Researcher: The target is an integrase from Dactylosporangium, with this sequence: MGVRLRTLHIGAADFVWRAAVRYAPGTEGACLRVVRVRVWGGGKHSRVLQADLTAPVTDESWHPTPRDVKALVEHALAHGWRPEVRGGMFVLRNAHLTPA

The starting minibinder is: GKVIIREGYILDDGTFISASAEVDKDDLRPEDIVEAIADILSELIYQLMKLGENKLASTFALAAQYYDQAEEALANGNEEKAEELLAKARALL

This is the structural model for those sequences.
């Protein structure tokens, strides 16, 4: 039912994150499984970071690791996400899991 | 405080599917409700795929994309765009 919130520590900063499975329409009439990651750095109503991540094709149990989420957060901070801003969404489209 | 939202659908053959999501009722925003419905749709899509209803699952996935866009529009303060997107989503369901 619900997806648990987890804490991520990067240096002195704390982030709260969750991952949830979503489905997108596929090109052959099948749905594409994505894992939607959301991260908050300034509380519930701060600007949320969102990225939809795809797993290797056949792994229906895949989820990002805390290291994957750390890389995502570091990338977003470097590209204009300001977690202390109130409201709105910062959406990373076509995100790649590249270590910083 | 948590509130449970539940949605159900009856398929053409009479099969009933349902899913629920929790919403924190404290400081509730319209986009929080839209997010909860998108969560529910994700569960229903999974159930539809397990039932072999792949075409219907794809239709529900498209509706979920409109819900996602509506949530983003609401988070950015664009109520008119959100209403348009929600209407598109409901038309698919």
């Amino acid at each position: 039912m619900g997806v648990r919130l987890r804490t991520l520590h990067i240096g002195a900063a704390d982030f709260v994150w969750r991952a949830a499975v979503r489905y997108a329409p596929g090109t052959e009439g099948a749905c594409l499984r994505v894992v939607r990651v959301r991260v908050w750095g300034g509380g519930k109503h701060s600007r949320v970071l969102q990225a939809d991540l795809t797993a290797p094709v056949t792994d229906e149990s895949w989820h990002p690791t805390p290291r994957d989420v750390k890389a995502l957060v570091e990338h977003a901070l470097a590209h204009g996400w300001r977690p202390e801003v109130r409201g709105g969404m910062f959406v990373l489209r076509n995100a790649h899991l590249t270590p910083a | 405080g948590k509130v449970i939202i539940r949605e159900g659908y009856i398929l053409d053959d009479g099969t009933f599917i349902s899913a629920s999501a929790e919403v924190d009722k404290d400081d509730l925003r319209p986009e929080d409700i839209v997010e909860a419905i998108a969560d529910i749709l994700s569960e229903l899509i999974y159930q539809l795929m397990k039932l072999g209803e792949n075409k219907l699952a794809s239709t529900f996935a498209l509706a979920a994309q409109y819900y996602d866009q509506a949530e983003e529009a609401l988070a950015n303060g664009n109520e008119e765009k959100a209403e348009e997107l929600l209407a598109k989503a409901r038309a698919l369901l």

Modeller: The structures and the effect of every substitution are computed predictions, not measurements.

Researcher: The first variant of the binder has glutamate in place of Asp27, asparagine in place of Arg29, phenylalanine in place of Asp39 and lysine in place of Ala61. What happens?

Modeller: Loop residues Asp27 and Arg29 hydrogen-bond to the target's His45. Asp39, in helix 1, forms salt bridges with target Arg18 and Arg22, and Ala61, in helix 2, rests against target Ala24 and Pro25. Predicted binding is about unchanged, so the starting design stays. The two loop positions keep only faint contact, while Phe39 lies against target Met1 and Arg22, and Lys61 keeps alanine's partners. New packing may offset the lost polar contacts.

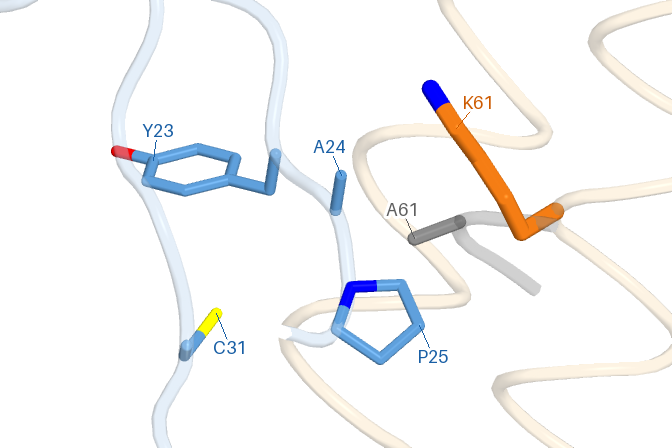
Lysine in place of Ala61 near target Tyr23, Ala24, Pro25 and Cys31, with the old side chain gray, the new one orange and target residues blue. Dashes in these pictures mark polar contacts in a single prediction; the text goes by what most predictions agree on, which may be fewer bonds.

Researcher: What about arginine in place of Ile10?

Modeller: Ile10, in the binder's first strand, has no lasting contact with the target. Predicted affinity stays about level. Arginine finds no partner either, probably because it sits too far away.

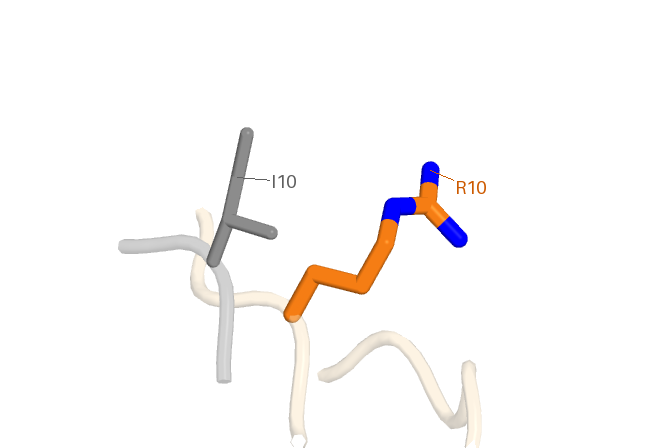
Arginine in place of Ile10, with no target residue close enough to draw.

Researcher: Next come proline in place of Asp26, lysine in place of Arg29, phenylalanine in place of Met49 and glycine in place of Glu71.

Modeller: Asp26's backbone hydrogen-bonds to target Lys44, and Arg29 bonds to target His45. Met49, in helix 1, touches target Tyr23 and Cys31, while Glu71, in helix 2, pairs with target Arg38. This variant is predicted to bind far worse. It cannot be placed reliably on the target, so its contacts are unknown. Proline restricts the backbone, glycine can loosen a helix and phenylalanine adds bulk, but none can be singled out.

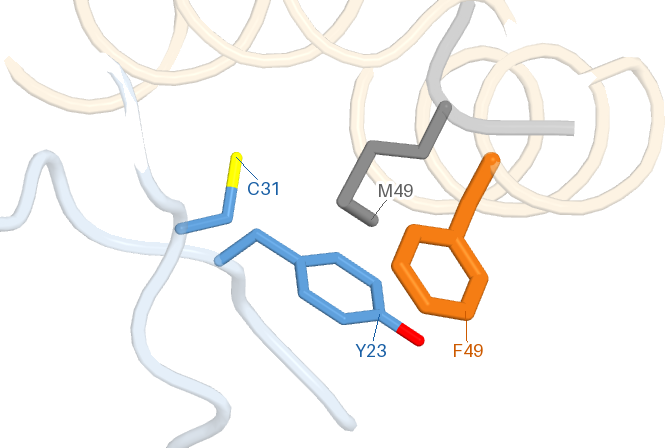
Phenylalanine in place of Met49, with target Tyr23 and Cys31.

Researcher: How does arginine in place of Glu72 fare?

Modeller: Glu72, in helix 2, lies against target Met89 and forms a salt bridge with target Arg93. The charge reversal leaves predicted binding essentially unchanged. Arg72 only grazes target Met89 and Val91, and binder Asp32 replaces Asp24 as the partner of target Lys44. The bridge to Arg93 appears dispensable.

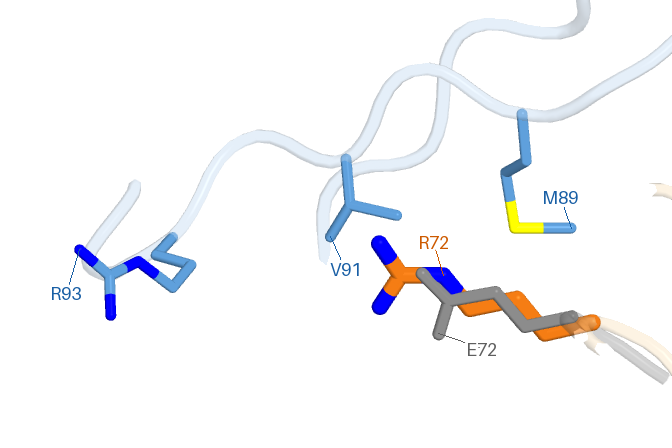
Arginine in place of Glu72, with target Met89, Val91 and Arg93.

Researcher: And aspartate in place of Glu72?

Modeller: That shortens the side chain that reaches target Met89 and Arg93. It is expected neither to help nor to hurt. Asp72 pairs with target Arg38 instead, so this position seems to tolerate either charge.

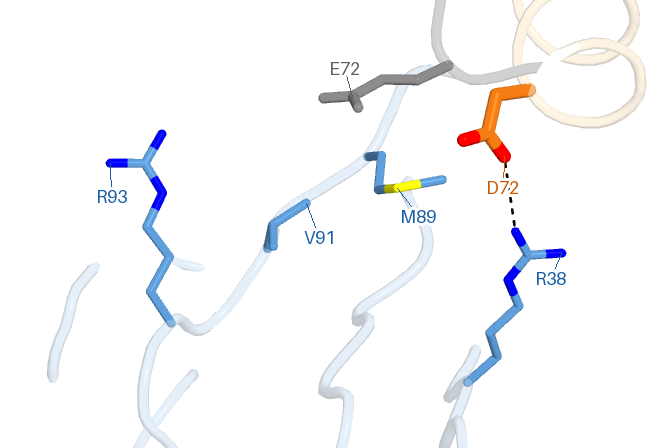
Aspartate in place of Glu72, with target Arg38, Met89, Val91 and Arg93.

Researcher: What does leucine in place of Ala57 do?

Modeller: Ala57, in helix 2, just brushes target Cys31. Leucine is predicted to destabilize the complex. It makes only glancing contact with target Gly29 and Cys31. Further along, helix 2 gains contacts, but binder Asp26 and Arg29 lose their hydrogen bonds to target Lys44 and His45. The larger side chain may nudge the binder at the expense of that distant loop.

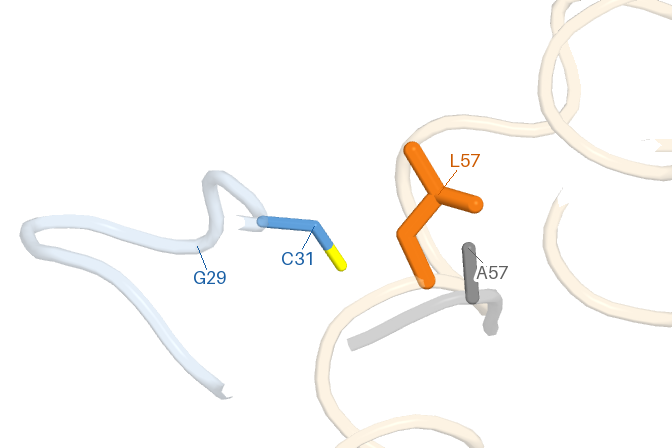
Leucine in place of Ala57, with target Gly29 and Cys31.

Researcher: Suppose the binder has aspartate in place of Ile10.

Modeller: Ile10 lies outside the interface, and predicted affinity is much the same with aspartate. Like arginine, it makes no stable target contact, which probably explains why neither charge matters.

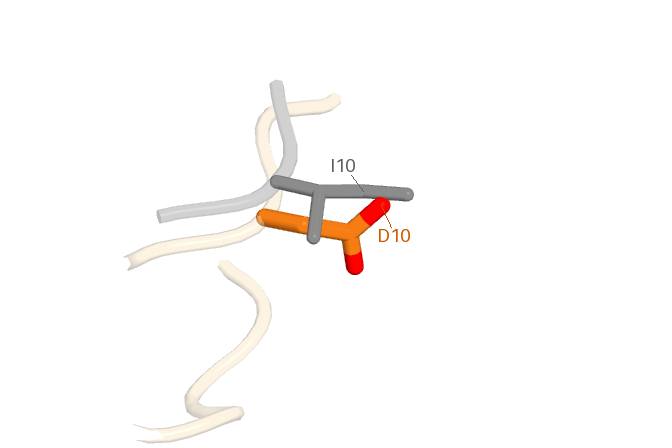
Aspartate in place of Ile10, with no target residue near enough to show.

Researcher: Now take proline in place of Ile4, proline in place of Glu22, asparagine in place of Arg29 and asparagine in place of Asp39.

Modeller: In the binder's strands, Ile4 has no regular target partner and Glu22 skims target Met1. Arg29 bonds to target His45, and Asp39 bridges target Arg18 and Arg22. Predicted binding is greatly reduced. The binder shifts, Asn29 and both prolines have no lasting target contact, and Asn39 keeps just a hydrogen bond to Arg22. The first variant tolerates substitutions at 29 and 39, so proline disrupting the strands is a plausible cause, though it is not isolated.

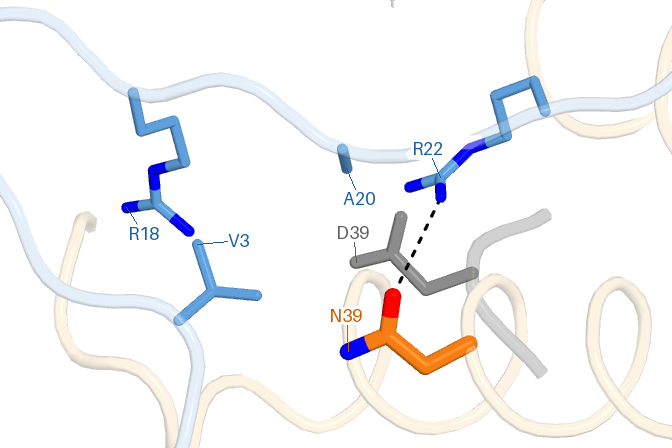
Asparagine in place of Asp39, with target Val3, Arg18, Ala20 and Arg22.

Researcher: What about alanine in place of Ser42?

Modeller: Ser42, in helix 1, hydrogen-bonds to the backbone of target Val21. The variant is predicted to bind about equally well. Alanine sits against target Arg22, suggesting that a small nonpolar contact can stand in for the hydroxyl's bond.

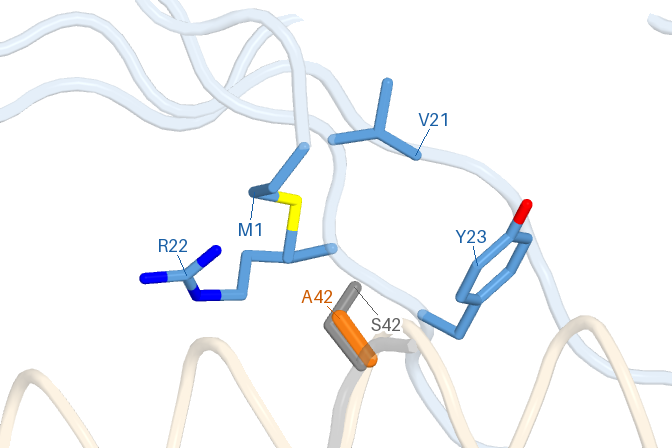
Alanine in place of Ser42, with target Met1, Val21, Arg22 and Tyr23.

Researcher: And valine in place of Ser20?

Modeller: Ser20, in the second strand, has marginal contact with target Met1. Predicted binding hardly moves, and the starting design remains the best design so far. Valine has no lasting target contact, and binder Asp24 loses its bridge to target Lys44, so neither interaction seems important.

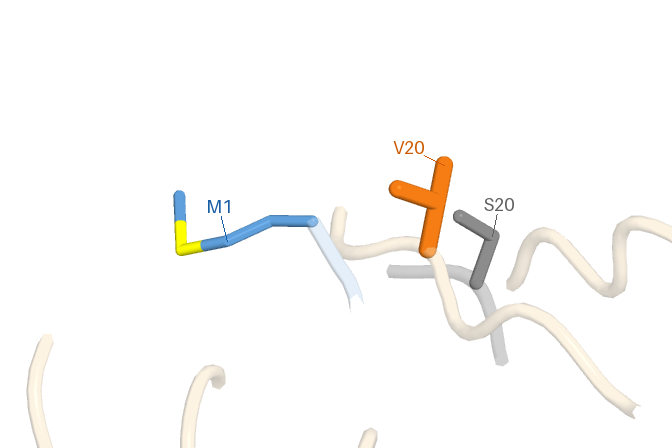
Valine in place of Ser20, with target Met1.

Researcher: The next variant has glutamine in place of Ala38, phenylalanine in place of Tyr46, tyrosine in place of Asn54 and arginine in place of Glu72.

Modeller: In helix 1, Ala38 scarcely reaches target Arg22, and Tyr46 rests on target Tyr23. In helix 2, Asn54 brushes target Gly29, and Glu72 meets target Met89 and Arg93. Predicted affinity is higher, making this the best design so far, with all four substitutions carried forward. Gln38 now lies against Arg22 and Tyr54 against Gly29, while Phe46 stays on Tyr23. Arg72 touches Met89, though near the like charge of target Arg36. Binder Asp27 and Asp32 also gain bonds to target Lys44. Fuller packing may explain the gain. Arg72 alone is neutral, and the other substitutions cannot be separated.

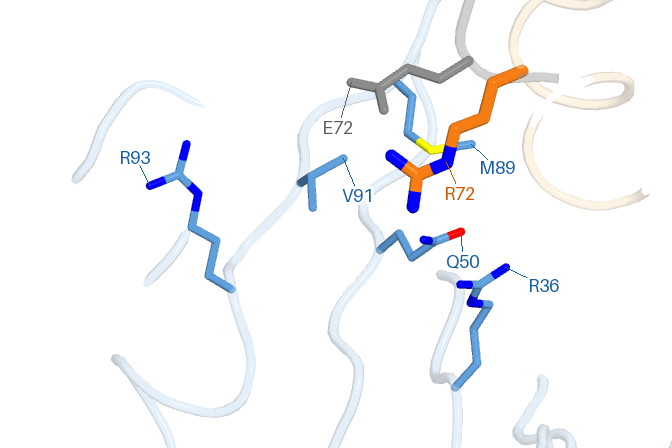
Arginine in place of Glu72, with target Arg36, Gln50, Met89, Val91 and Arg93.

Researcher: On that design, what about tyrosine in place of Ser42, glutamine in place of Ala61, valine in place of Leu62 and arginine in place of Glu71?

Modeller: Ser42 contacts target Val21 and Tyr23, Ala61 fits against target Tyr23, Ala24 and Pro25, and Leu62 touches that same proline. Glu71 pairs with target Arg38. The combination is expected to hurt badly. No dependable bound arrangement emerges, so any reason is tentative. Larger residues at 42 and 61 may crowd the target strand, and Arg71 may repel Arg38.

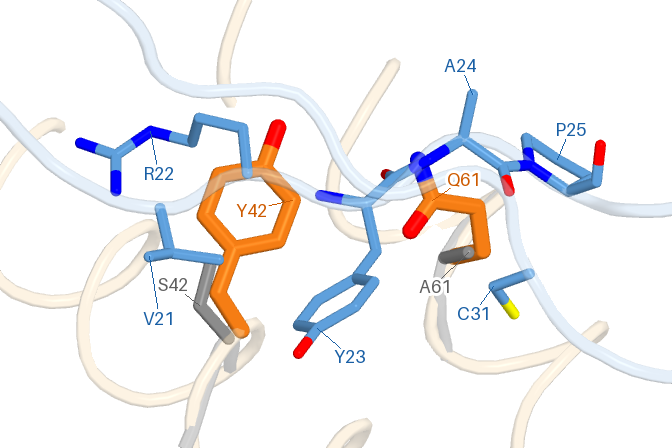
Tyrosine in place of Ser42 and glutamine in place of Ala61, overlaid on the earlier design's pose, with target Val21 through Pro25 and Cys31.

Researcher: Consider arginine in place of Glu35, serine in place of Gln38, serine in place of Met49 and aspartate in place of Tyr54.

Modeller: Glu35, in helix 1, bridges target Arg18 and Arg38. Gln38 touches target Arg22, Met49 covers target Tyr23, Ala30 and Cys31, and Tyr54 meets target Gly29. Predicted affinity is far lower. The binder shifts, with Arg35 beside the positive Arg38 and Ser49 only skimming Gly29 and Cys31. Ser38 hydrogen-bonds to Arg22 and Asp54 still touches Gly29, but binder Asp39 loses its bridge to Arg18. Charge repulsion and lost nonpolar packing could both contribute.

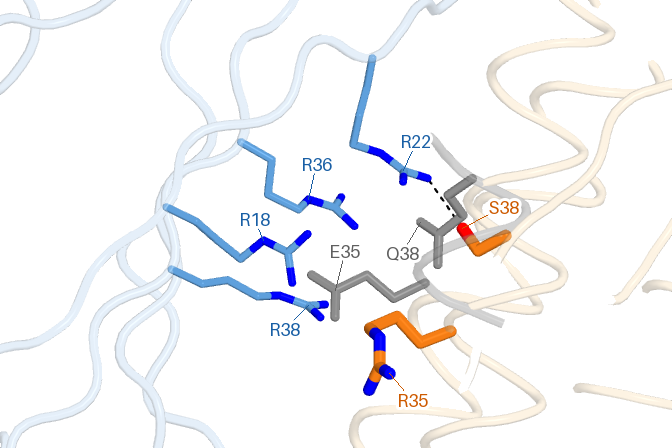
Arginine in place of Glu35 and serine in place of Gln38, with target Arg18, Arg22, Arg36 and Arg38.

Researcher: How does alanine in place of Ser42 fare in this background?

Modeller: Here serine bonds to target Val21's backbone and touches target Tyr23. Predicted binding is again about unchanged, so serine stays. Alanine keeps the Tyr23 contact, further suggesting that the hydrogen bond is optional.

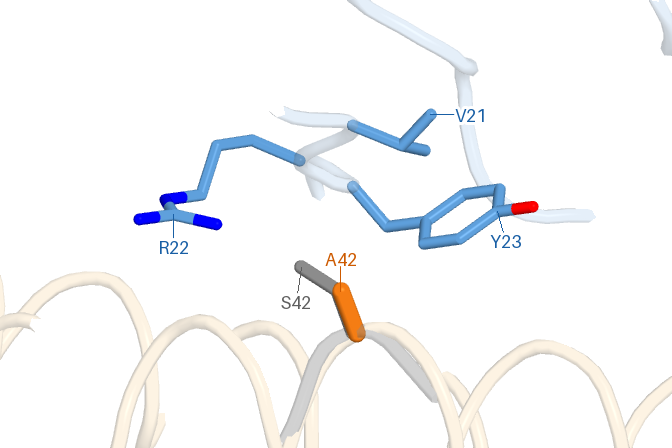
Alanine in place of Ser42, with target Val21, Arg22 and Tyr23.

Researcher: What about methionine in place of Glu71?

Modeller: Glu71 forms a salt bridge with target Arg38. Methionine is predicted to stabilize the complex, and it joins the best design so far. Met71 itself only grazes target Arg38 and Met89. However, binder Glu35 settles against target Arg18 and Arg38, and binder Ala75 gains a hydrogen bond from backbone to backbone with target Gly88. Some contacts go, including Tyr54's with target Gly29. Methionine's own contacts do not explain the gain, which may come from how the binder seats itself.

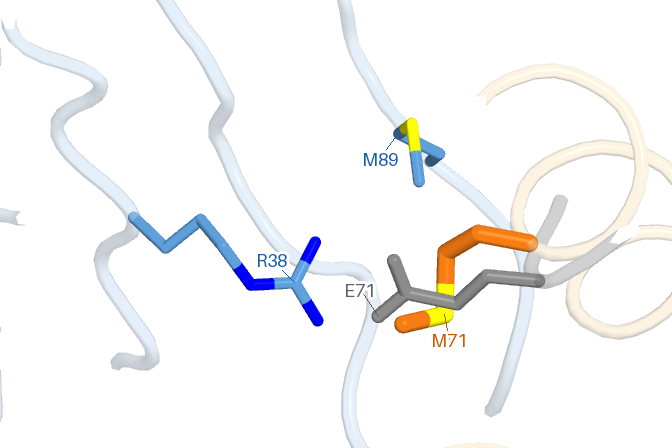
Methionine in place of Glu71, with target Arg38 and Met89.

Researcher: And leucine in place of Met49?

Modeller: Met49 lies against target Tyr23 and Cys31. Predicted affinity is about the same, so methionine stays. Leucine keeps only the Tyr23 contact, and binder Leu62 loses touch with target Pro25. Nonpolar cover for Tyr23 may be enough here.

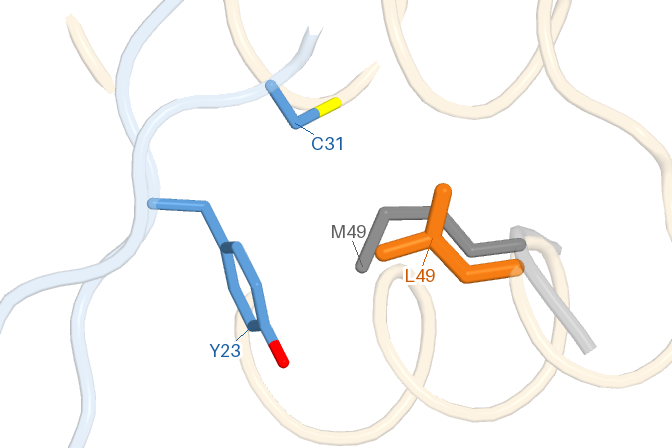
Leucine in place of Met49, with target Tyr23 and Cys31.

Researcher: Which design is best overall?

Modeller: The one carrying Gln38, Phe46, Tyr54, Met71 and Arg72. Its interface is modelled with confidence, and it is predicted to bind far better than the start: GKVIIREGYILDDGTFISASAEVDKDDLRPEDIVEAIQDILSELIFQLMKLGEYKLASTFALAAQYYDQAMRALANGNEEKAEELLAKARALL

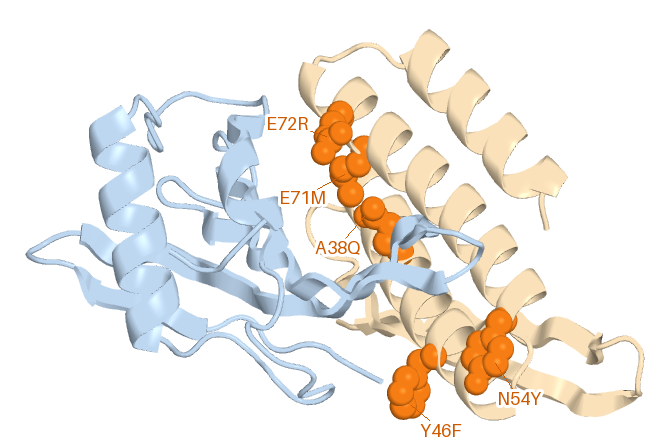
The whole final complex, with the target pale blue, the binder pale orange and side chains that differ from the start as orange spheres.

Researcher: What does this target want from a binder?

Modeller: The predictions favor acidic residues facing its positive ones: binder Glu35 and Asp39 at the patch of target Arg18, Arg22 and Arg38, Asp68 at target Arg36, and Asp32 at target Lys44, beside the binder loop that holds target His45. They also favor nonpolar packing, with binder Ile45, Phe46 and methionine or leucine at 49 around target Tyr23, and Ala61 and Leu62 at target Pro25. Glutamine at binder position 38 and tyrosine at 54 are favored only as part of a group.

Not every salt bridge is needed. Binder position 72 accepts either charge, and methionine is preferred to glutamate at 71, near where Ala75 meets target Gly88 and Met89. Serine or alanine suits binder position 42, and alanine is preferred to leucine at 57. On the weaker evidence of combined substitutions, the predictions argue against proline in the binder's strands, bulk at 42, a small polar residue at 49, and arginine at 35 or 71.